The target is a CP12 domain-containing protein from Cyanobacteriota.

Target sequence: MGWFSKPKIENELGQYLPDSDAQPCTESEEIGARNRSQAQKKCEKTAEEYGGTDAQVSPTDRAGRWDCKFKVWR

Starting antibody Fv, with the heavy and light chains each numbered sequentially: VH: QVQLKESGPGILQPSQTLSLTCSFSGFSSSSFGGGISWIRQPSGKGLEWLAHIYFDDDEDYNPSLKSRLKISKDTSNNQVFLKITSVDTADTATYYCVQTDVFYWGQGTSVTVSS VL: DIVLTQSPGSLAVSLGQRATISCRASESLLLDKYNFLHWYQQKPGQPPKLLIYRASNRASGIPDRFSGSGSRTDFTLTINPVEADDVATYYCQQDPDDPDTFGAGTKLEIK

Predicted structure:
Amino acid sequence: MGWFSKPKIENELGQYLPDSDAQPCTESEEIGARNRSQAQKKCEKTAEEYGGTDAQVSPTDRAGRWDCKFKVWR
Amino acid sequence: QVQLKESGPGILQPSQTLSLTCSFSGFSSSSFGGGISWIRQPSGKGLEWLAHIYFDDDEDYNPSLKSRLKISKDTSNNQVFLKITSVDTADTATYYCVQTDVFYWGQGTSVTVSS
Amino acid sequence: DIVLTQSPGSLAVSLGQRATISCRASESLLLDKYNFLHWYQQKPGQPPKLLIYRASNRASGIPDRFSGSGSRTDFTLTINPVEADDVATYYCQQDPDDPDTFGAGTKLEIK
Repeated sequence: MGWFSKPKIENELGQYLPDSDAQPCTESEEIGARNRSQAQKKCEKTAEEYGGTDAQVSPTDRAGRWDCKFKVWR
Repeated sequence: QVQLKESGPGILQPSQTLSLTCSFSGFSSSSFGGGISWIRQPSGKGLEWLAHIYFDDDEDYNPSLKSRLKISKDTSNNQVFLKITSVDTADTATYYCVQTDVFYWGQGTSVTVSS
Repeated sequence: DIVLTQSPGSLAVSLGQRATISCRASESLLLDKYNFLHWYQQKPGQPPKLLIYRASNRASGIPDRFSGSGSRTDFTLTINPVEADDVATYYCQQDPDDPDTFGAGTKLEIK
């Protein structure tokens, strides 16, 4: 019930904030890349395919494998 | 089991194009991650990374050699290729293909550029 | 390009003793909690063989007398005790960004 009870909120510049019922979800996908730069590019493409933002990569304990995390609003 | 085998011309002359083939097995080109790198080693000297190709067709090149290098693949036949144009004696080395997900190296193929 | 400086260039060690090989990077190799520095052993006529990946993790089948340590820019490979089969050249390698680079190598001999 929490997100259904929140009213629309206007900041001090008169702008409505995003729908108070929408919340960011962090999506995570393991991707293959040789290094950080390539992993970041692939993660950005993956995020775009899901309509997400804020793509970030981090290495895993397997060589050549990276965690791709990004935010989607639901 | 991962297996990698390089093949090449053995000997060629300056100004020719060096063509190398890496035949691989024991991992799927559609599997997670990775790709194949080419690395070379002149006799008695250190190791130099040349290029990498991903199974999704992205390509990376050593900037100091990029104008002379072309990496490509034929995934239906499990092969990766490297071409080096305009060779000279400095290109004499053992050439290795390497699967980067598991750090596995082929046995190498010796290439001599002689005048 | 990240430069890896190995020292010494060569060393001779008595059987049963400790060998210590250093690799210093021109930039930090730490990404998140992982150091992207790897160690290889190469015997004449053979390809390099992975010993240690990400600074301190032994590759499959590598005996525990090989160990790696260090972080950021300063890394060490330790072989203890040294055995006759360890006569080889040892290389460090980095790969967090392009191009991959290698140290110049350290040749280990038995005295």

All structures and binding changes described here are predicted by computation, and none has been measured in a laboratory.

## Variant 1: heavy 52

The template, meaning the best design so far, is at first the starting antibody. Its heavy H52, in CDR-H2, rests against target R34. What does the replacement heavy H52→D do?

Result: Computed binding goes down, and the template stays. An acid beside an arginine could form a salt bridge, but the variant has no reliably predicted pose. Charge matching alone is apparently not enough in this template.

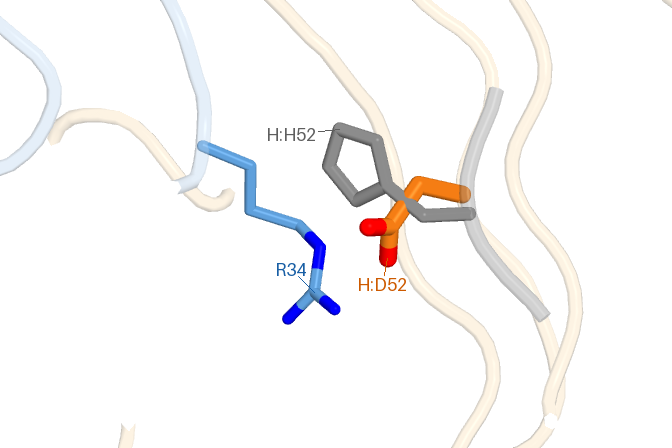
Heavy H52→D is overlaid on the earlier pose beside target R34, with the old side chain gray, the new one orange and the target blue. Here and below, any dashes link polar atoms that lie close in one sampled model; the text goes by what most predictions agree on, which may be fewer bonds.

## Variant 2: light 95

Light D95, in CDR-L3, only grazes target R34 and N35. How does light D95→S fare?

Result: Computed binding goes down, and the new contacts are uncertain. Serine is polar but uncharged, so the aspartate may contribute an attraction to target R34 that needs little direct contact.

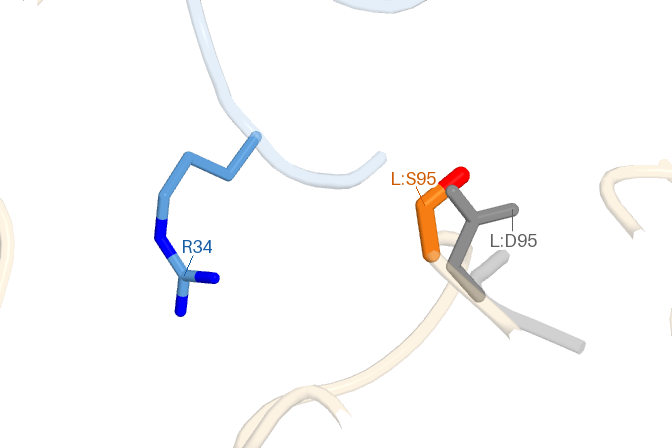
Light D95→S is shown with target R34.

## Variant 3: heavy 37

Heavy S37, in CDR-H1, lies just within reach of target R34. What follows from heavy S37→N?

Result: Computed binding holds about level, so the template is unchanged. Asparagine is as marginal a contact as serine. Elsewhere, target Q38 gains a contact with heavy D60 and a hydrogen bond from light D98, with no evident benefit.

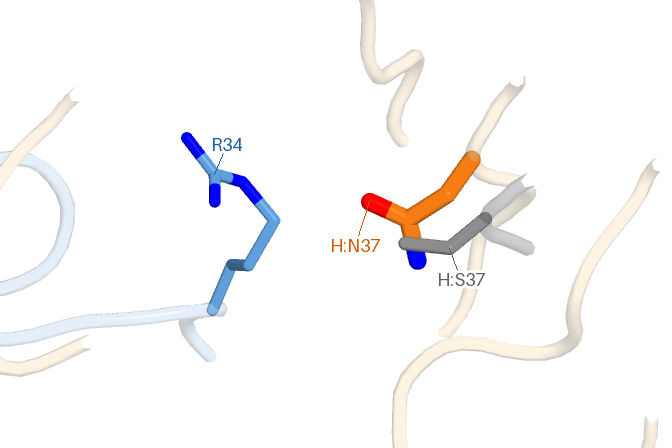
Heavy S37→N is shown with target R34.

## Variant 4: heavy 52

Heavy H52 still lies against target R34. What happens with the longer acid, heavy H52→E?

Result: Computed binding goes down, with no dependable pose to inspect. Both acids lose to histidine in this template, which suggests that extra reach does not solve the problem.

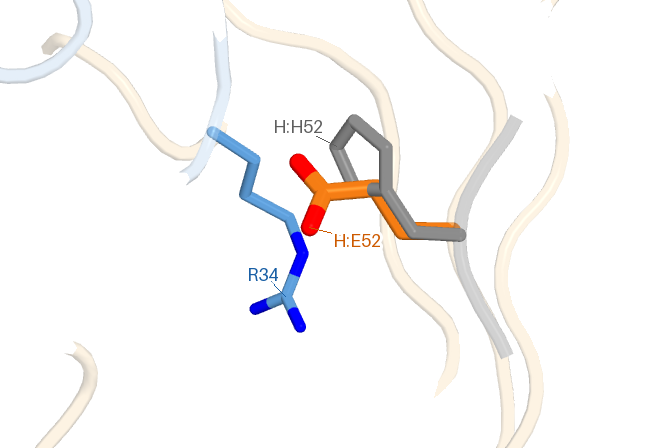
Heavy H52→E is overlaid on the earlier pose near target R34.

## Variant 5: light 98

Light D98, in CDR-L3, forms a salt bridge with target R34 and a hydrogen bond to target N35. What is the effect of light D98→V?

Result: Computed binding goes down, and the complex cannot be placed with confidence. A valine side chain can make neither polar interaction, which probably accounts for the loss.

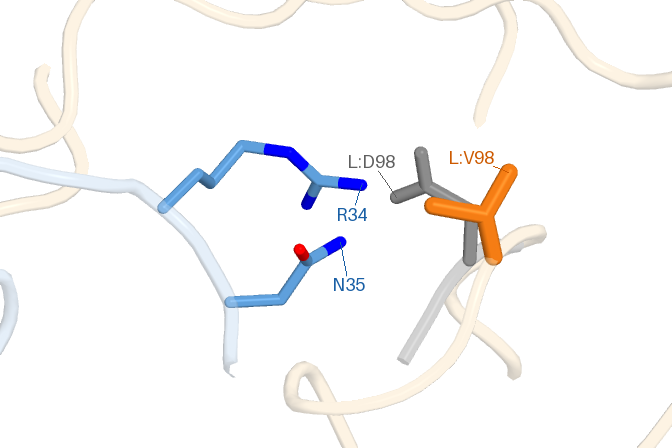
Light D98→V is overlaid on the earlier pose with target R34 and N35.

## Variant 6: heavy 60 and light 53

Heavy D60, in CDR-H2, brushes target R34 and Q38, while framework residue light Y53 has no steady partner. What comes of heavy D60→Q with light Y53→R?

Result: Computed binding is about unchanged, and neither replacement is kept. Heavy Q60 hydrogen-bonds to target R34 and leans on target Q38, while light R53 hydrogen-bonds to the backbone of target D61. These bonds may only repay the cost of taking polar groups out of water.

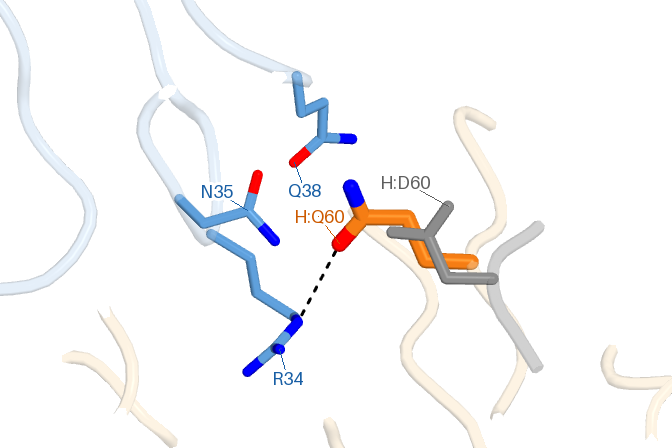
Heavy D60→Q is shown with target R34, N35 and Q38.

## Variant 7: light 95

Light D95 sits at the fringe of target R34 and N35. Where does light D95→T take the design?

Result: Computed binding goes down, and no clear pose emerges. Threonine, like serine, offers a hydroxyl in place of a charge, again suggesting that the charge matters.

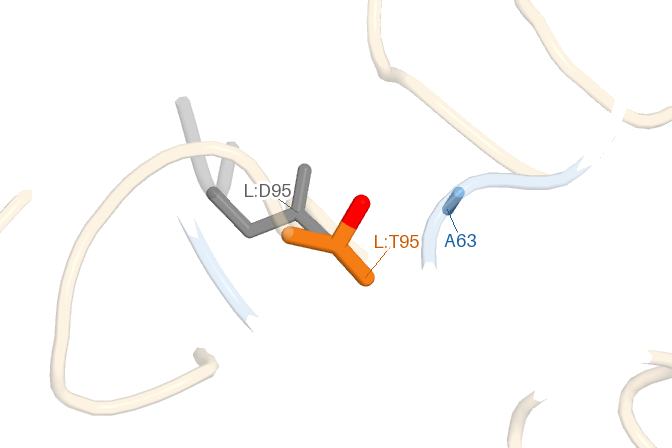
Light D95→T is shown with target A63.

## Variant 8: heavy 101 and light 34

Heavy D101, in CDR-H3, skims target A63 and G64. Light Y34, in CDR-L1, covers target P59, T60 and D61 and hydrogen-bonds to the backbone of the last. What do heavy D101→N and light Y34→D do together?

Result: The pair sends computed binding down and leaves the pose uncertain. Trading an aromatic ring for an acid near target D61 is a plausible cause, but the two replacements cannot be separated.

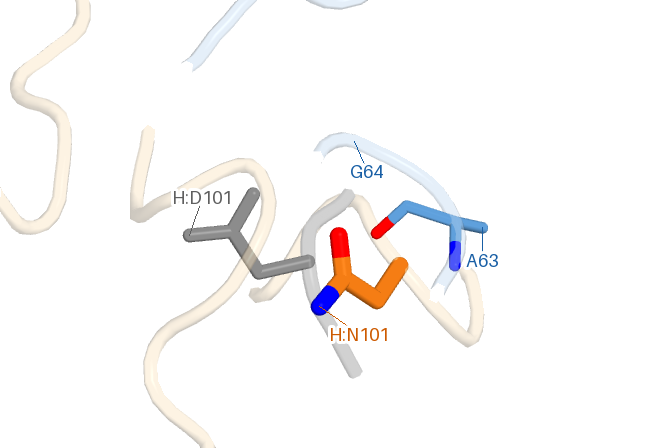
Heavy D101→N is shown with target A63 and G64.

## Variant 9: heavy 32

Heavy F32, in CDR-H1, makes only glancing contact with target R65. How does the design respond to heavy F32→Q?

Result: Computed binding stays much the same, and the template keeps phenylalanine. Heavy Q32 hydrogen-bonds to target R65 through its own backbone, so the side chain's identity may matter little here.

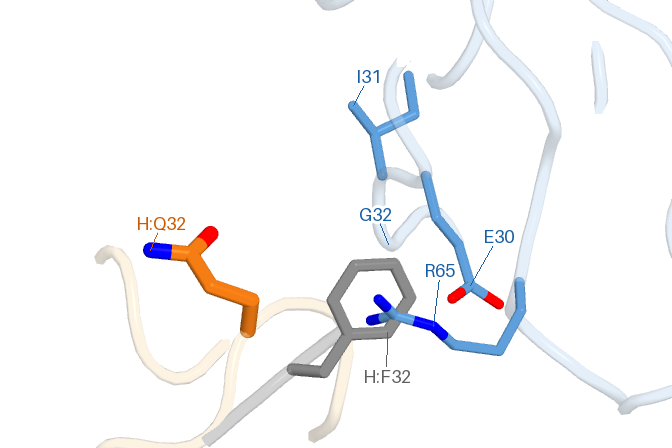
Heavy F32→Q is shown with target E30, I31, G32 and R65.

## Variant 10: heavy 101 and 102

In CDR-H3, heavy D101 hardly meets target A63 and G64, and heavy V102 has no lasting target contact. What happens with heavy D101→L and heavy V102→R?

Result: Computed binding goes up, and this variant becomes the template. Heavy L101 settles against target A63, and heavy D60 now contacts and hydrogen-bonds to target Q38. Leucine plausibly suits the small nonpolar alanine better than an acid does. Heavy R102, however, puts a positive charge close to target R34, which would ordinarily repel. Neither replacement can be credited alone.

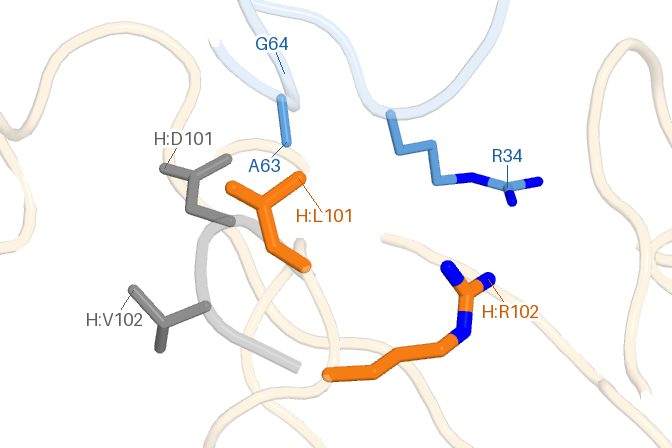
Heavy D101→L and V102→R are shown with target R34, A63 and G64, with the old binder overlaid on the new pose.

## Variant 11: heavy 60 and light 34

In the new template, heavy D60 forms a salt bridge with target R34 besides engaging target Q38. Light Y34 still lies along target P59 to D61. What do heavy D60→E and light Y34→R bring?

Result: Computed binding goes down sharply, with no trustworthy pose. The longer acid may disturb a closely spaced polar network, arginine may fit the target loop less well than a flat ring, or both.

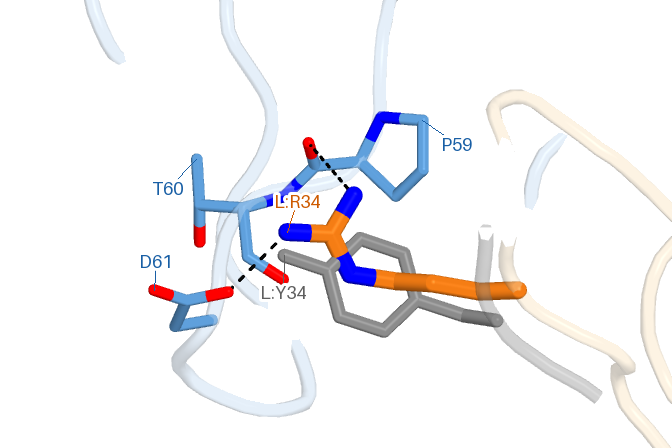
Light Y34→R is shown with target P59, T60 and D61.

## Variant 12: light 95

Light D95 continues to make only faint contact with target R34 and N35. What about a nonpolar side chain, light D95→V?

Result: Computed binding goes far down, and the pose is unresolved. Three different neutral residues have now lost to aspartate, supporting the inference that negative charge is useful at this position.

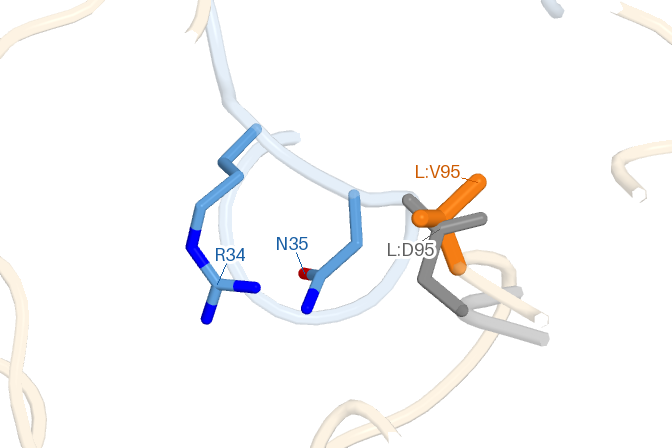
Light D95→V is shown with target R34 and N35.

## Variant 13: heavy 54 and 56

In CDR-H2, heavy Y54 contacts target A33, Q38 and K42 and hydrogen-bonds to the backbone of target R34. Heavy D56 forms a salt bridge with target K42. How do heavy Y54→L and heavy D56→Y fare?

Result: Computed binding goes down, and the new contacts cannot be assigned. The pair removes both a hydrogen-bonding ring and a charge partner for the lysine, and either loss could be responsible.

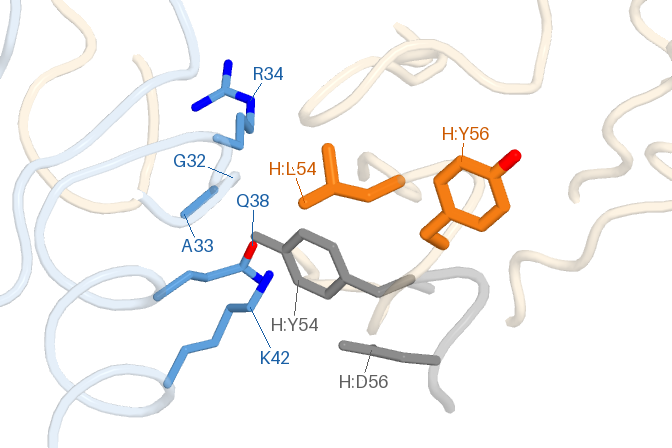
Heavy Y54→L and D56→Y are shown with target G32, A33, R34, Q38 and K42.

## Variant 14: heavy 33 and light 34

Heavy G33, in CDR-H1, just reaches target G32. Light Y34 rests on target P59 to D61, with its hydrogen bond to that loop's backbone. What follows from heavy G33→E and light Y34→W?

Result: Computed binding goes down. Heavy E33 gains a salt bridge with target R65, while light W34 keeps the packing but loses the hydrogen bond. Heavy Y54 also loses touch with target K42. These losses, or the loss of glycine's flexibility, may outweigh the new bridge.

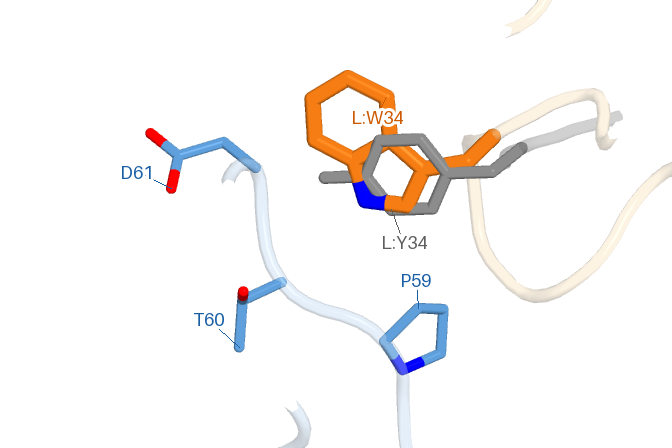
Light Y34→W is shown with target P59, T60 and D61.

## Variant 15: heavy 58 and light 33

Heavy D58, in CDR-H2, scarcely reaches target K42 and K45, and light K33, in CDR-L1, has no stable target contact. What do heavy D58→Y and light K33→R do?

Result: Computed binding goes up, and both replacements enter the template. Heavy Y58 lies across target K41, K42 and K45, and light D97 gains a hydrogen bond to target S37. Light R33 still has no steady partner. The likelier contributor is the ring resting on the lysines' long hydrocarbon stems, although it is not tested alone.

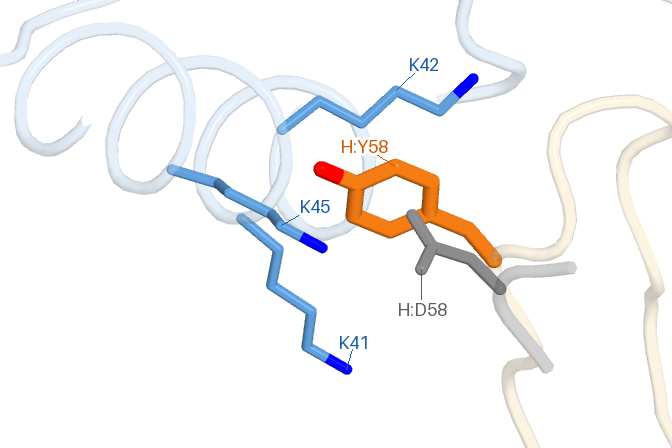
Heavy D58→Y is shown with target K41, K42 and K45.

## Variant 16: heavy 52

Heavy H52 rests against target R34 in this template too. What does heavy H52→D do here?

Result: Computed binding goes up by a large margin, making this the template. Heavy D52 forms a salt bridge with target R34 and a hydrogen bond to target Q38. Heavy Y58 trades target K45 for Q38, while heavy T100 and L101 lose contact with target R34 and A63, respectively.

The same replacement loses in variant 1, so its value depends on the surrounding sequence. Perhaps the intervening replacements position the acid better, or removing heavy D58 and D101 and adding heavy R102 eases a crowding of negative charge.

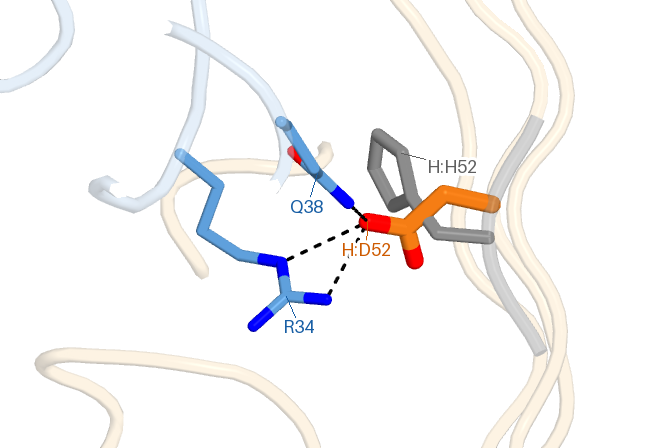
Heavy H52→D is shown with target R34 and Q38.

## Variant 17: heavy 54 and light 98

Heavy Y54 contacts target A33, Q38 and K42, with hydrogen bonds to target Q38 and the R34 backbone. Light D98 hydrogen-bonds to target N35 and, through its backbone, to target S37. What comes of heavy Y54→D with light D98→E?

Result: Computed binding goes down steeply. Heavy D54 still bonds to target Q38 and adds a salt bridge with target K42, while light E98 bridges to target R34 and bonds to target S37. Gone are the ring's packing, the bonds to target N35 and the R34 backbone, and the bond from heavy D52 to target Q38. The added salt bridges apparently cannot replace that fit.

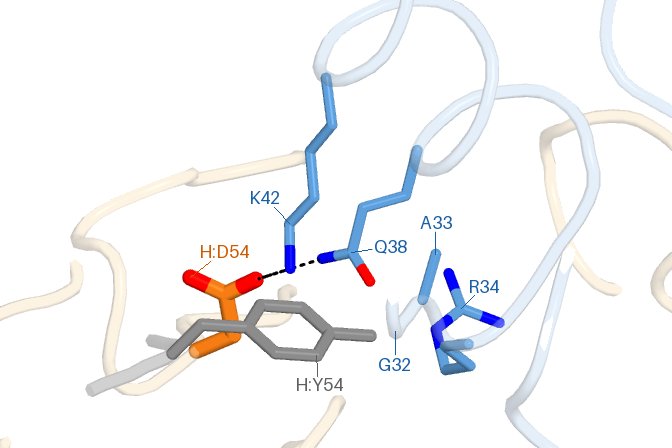
Heavy Y54→D is shown with target G32, A33, R34, Q38 and K42.

## Variant 18: heavy 52 and 60

Heavy D52 pairs with target R34, and both it and heavy D60 hydrogen-bond to target Q38. What happens with heavy D52→H and heavy D60→S?

Result: Computed binding goes down, so the template stands. Heavy S60 preserves the contacts with target Q38, but heavy H52 merely rests on target R34, which also loses a salt bridge with light D95. Weaker charge pairing is the likely reason, consistent with variant 16, though the serine may contribute.

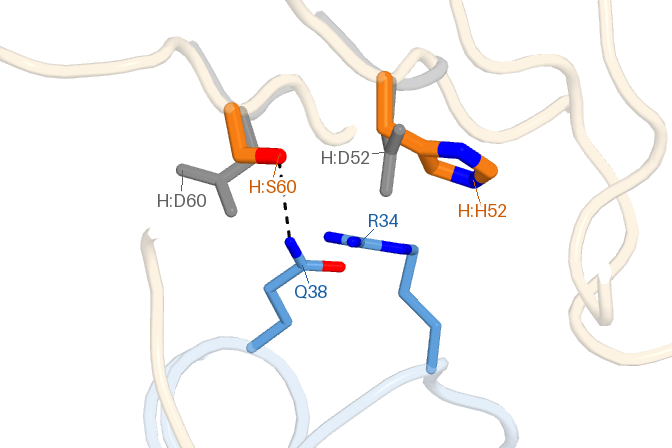
Heavy D52→H and D60→S are shown with target R34 and Q38.

## What this target wants

The best design is variant 16, whose computed binding is far above the start, with a confidently predicted interface. It carries heavy H52→D, D58→Y, D101→L and V102→R, along with light K33→R.

Final sequence: VH: QVQLKESGPGILQPSQTLSLTCSFSGFSSSSFGGGISWIRQPSGKGLEWLADIYFDDYEDYNPSLKSRLKISKDTSNNQVFLKITSVDTADTATYYCVQTLRFYWGQGTSVTVSS VL: DIVLTQSPGSLAVSLGQRATISCRASESLLLDRYNFLHWYQQKPGQPPKLLIYRASNRASGIPDRFSGSGSRTDFTLTINPVEADDVATYYCQQDPDDPDTFGAGTKLEIK

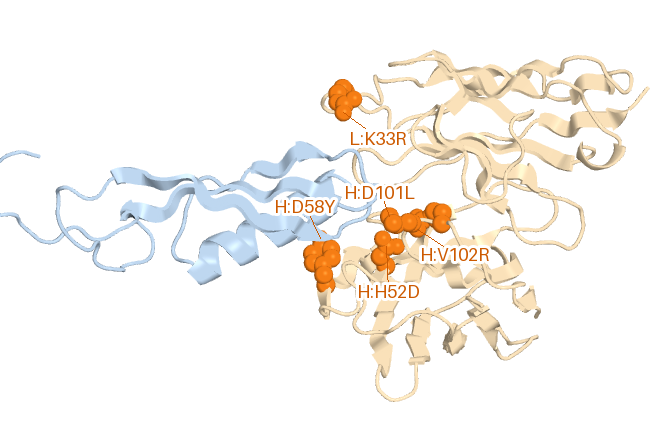
The final complex shows the target in pale blue and the binder in pale orange, with side chains that differ from the start as orange spheres.

The predictions favor aspartates around target R34: heavy D52, light D95 and light D100 all form salt bridges with it, although heavy D52 helps only in the later template. Nearby, light D97 and D98 supply polar partners for target N35, R36 and S37.

Along the target helix bearing Q38, K41 and K42, they favor tyrosines at heavy 54 and 58, flanked by heavy D56 and D60. On the target loop from P59 to G64, they favor light Y34, which both packs and hydrogen-bonds, and nonpolar heavy L101, tested only together with heavy R102.

The predictions argue against neutral residues at light 95, valine at light 98, and giving up the tyrosines at heavy 54 or light 34, though those rings are replaced only in paired changes. They favor an added salt bridge when the surrounding hydrogen bonds and aromatic packing survive.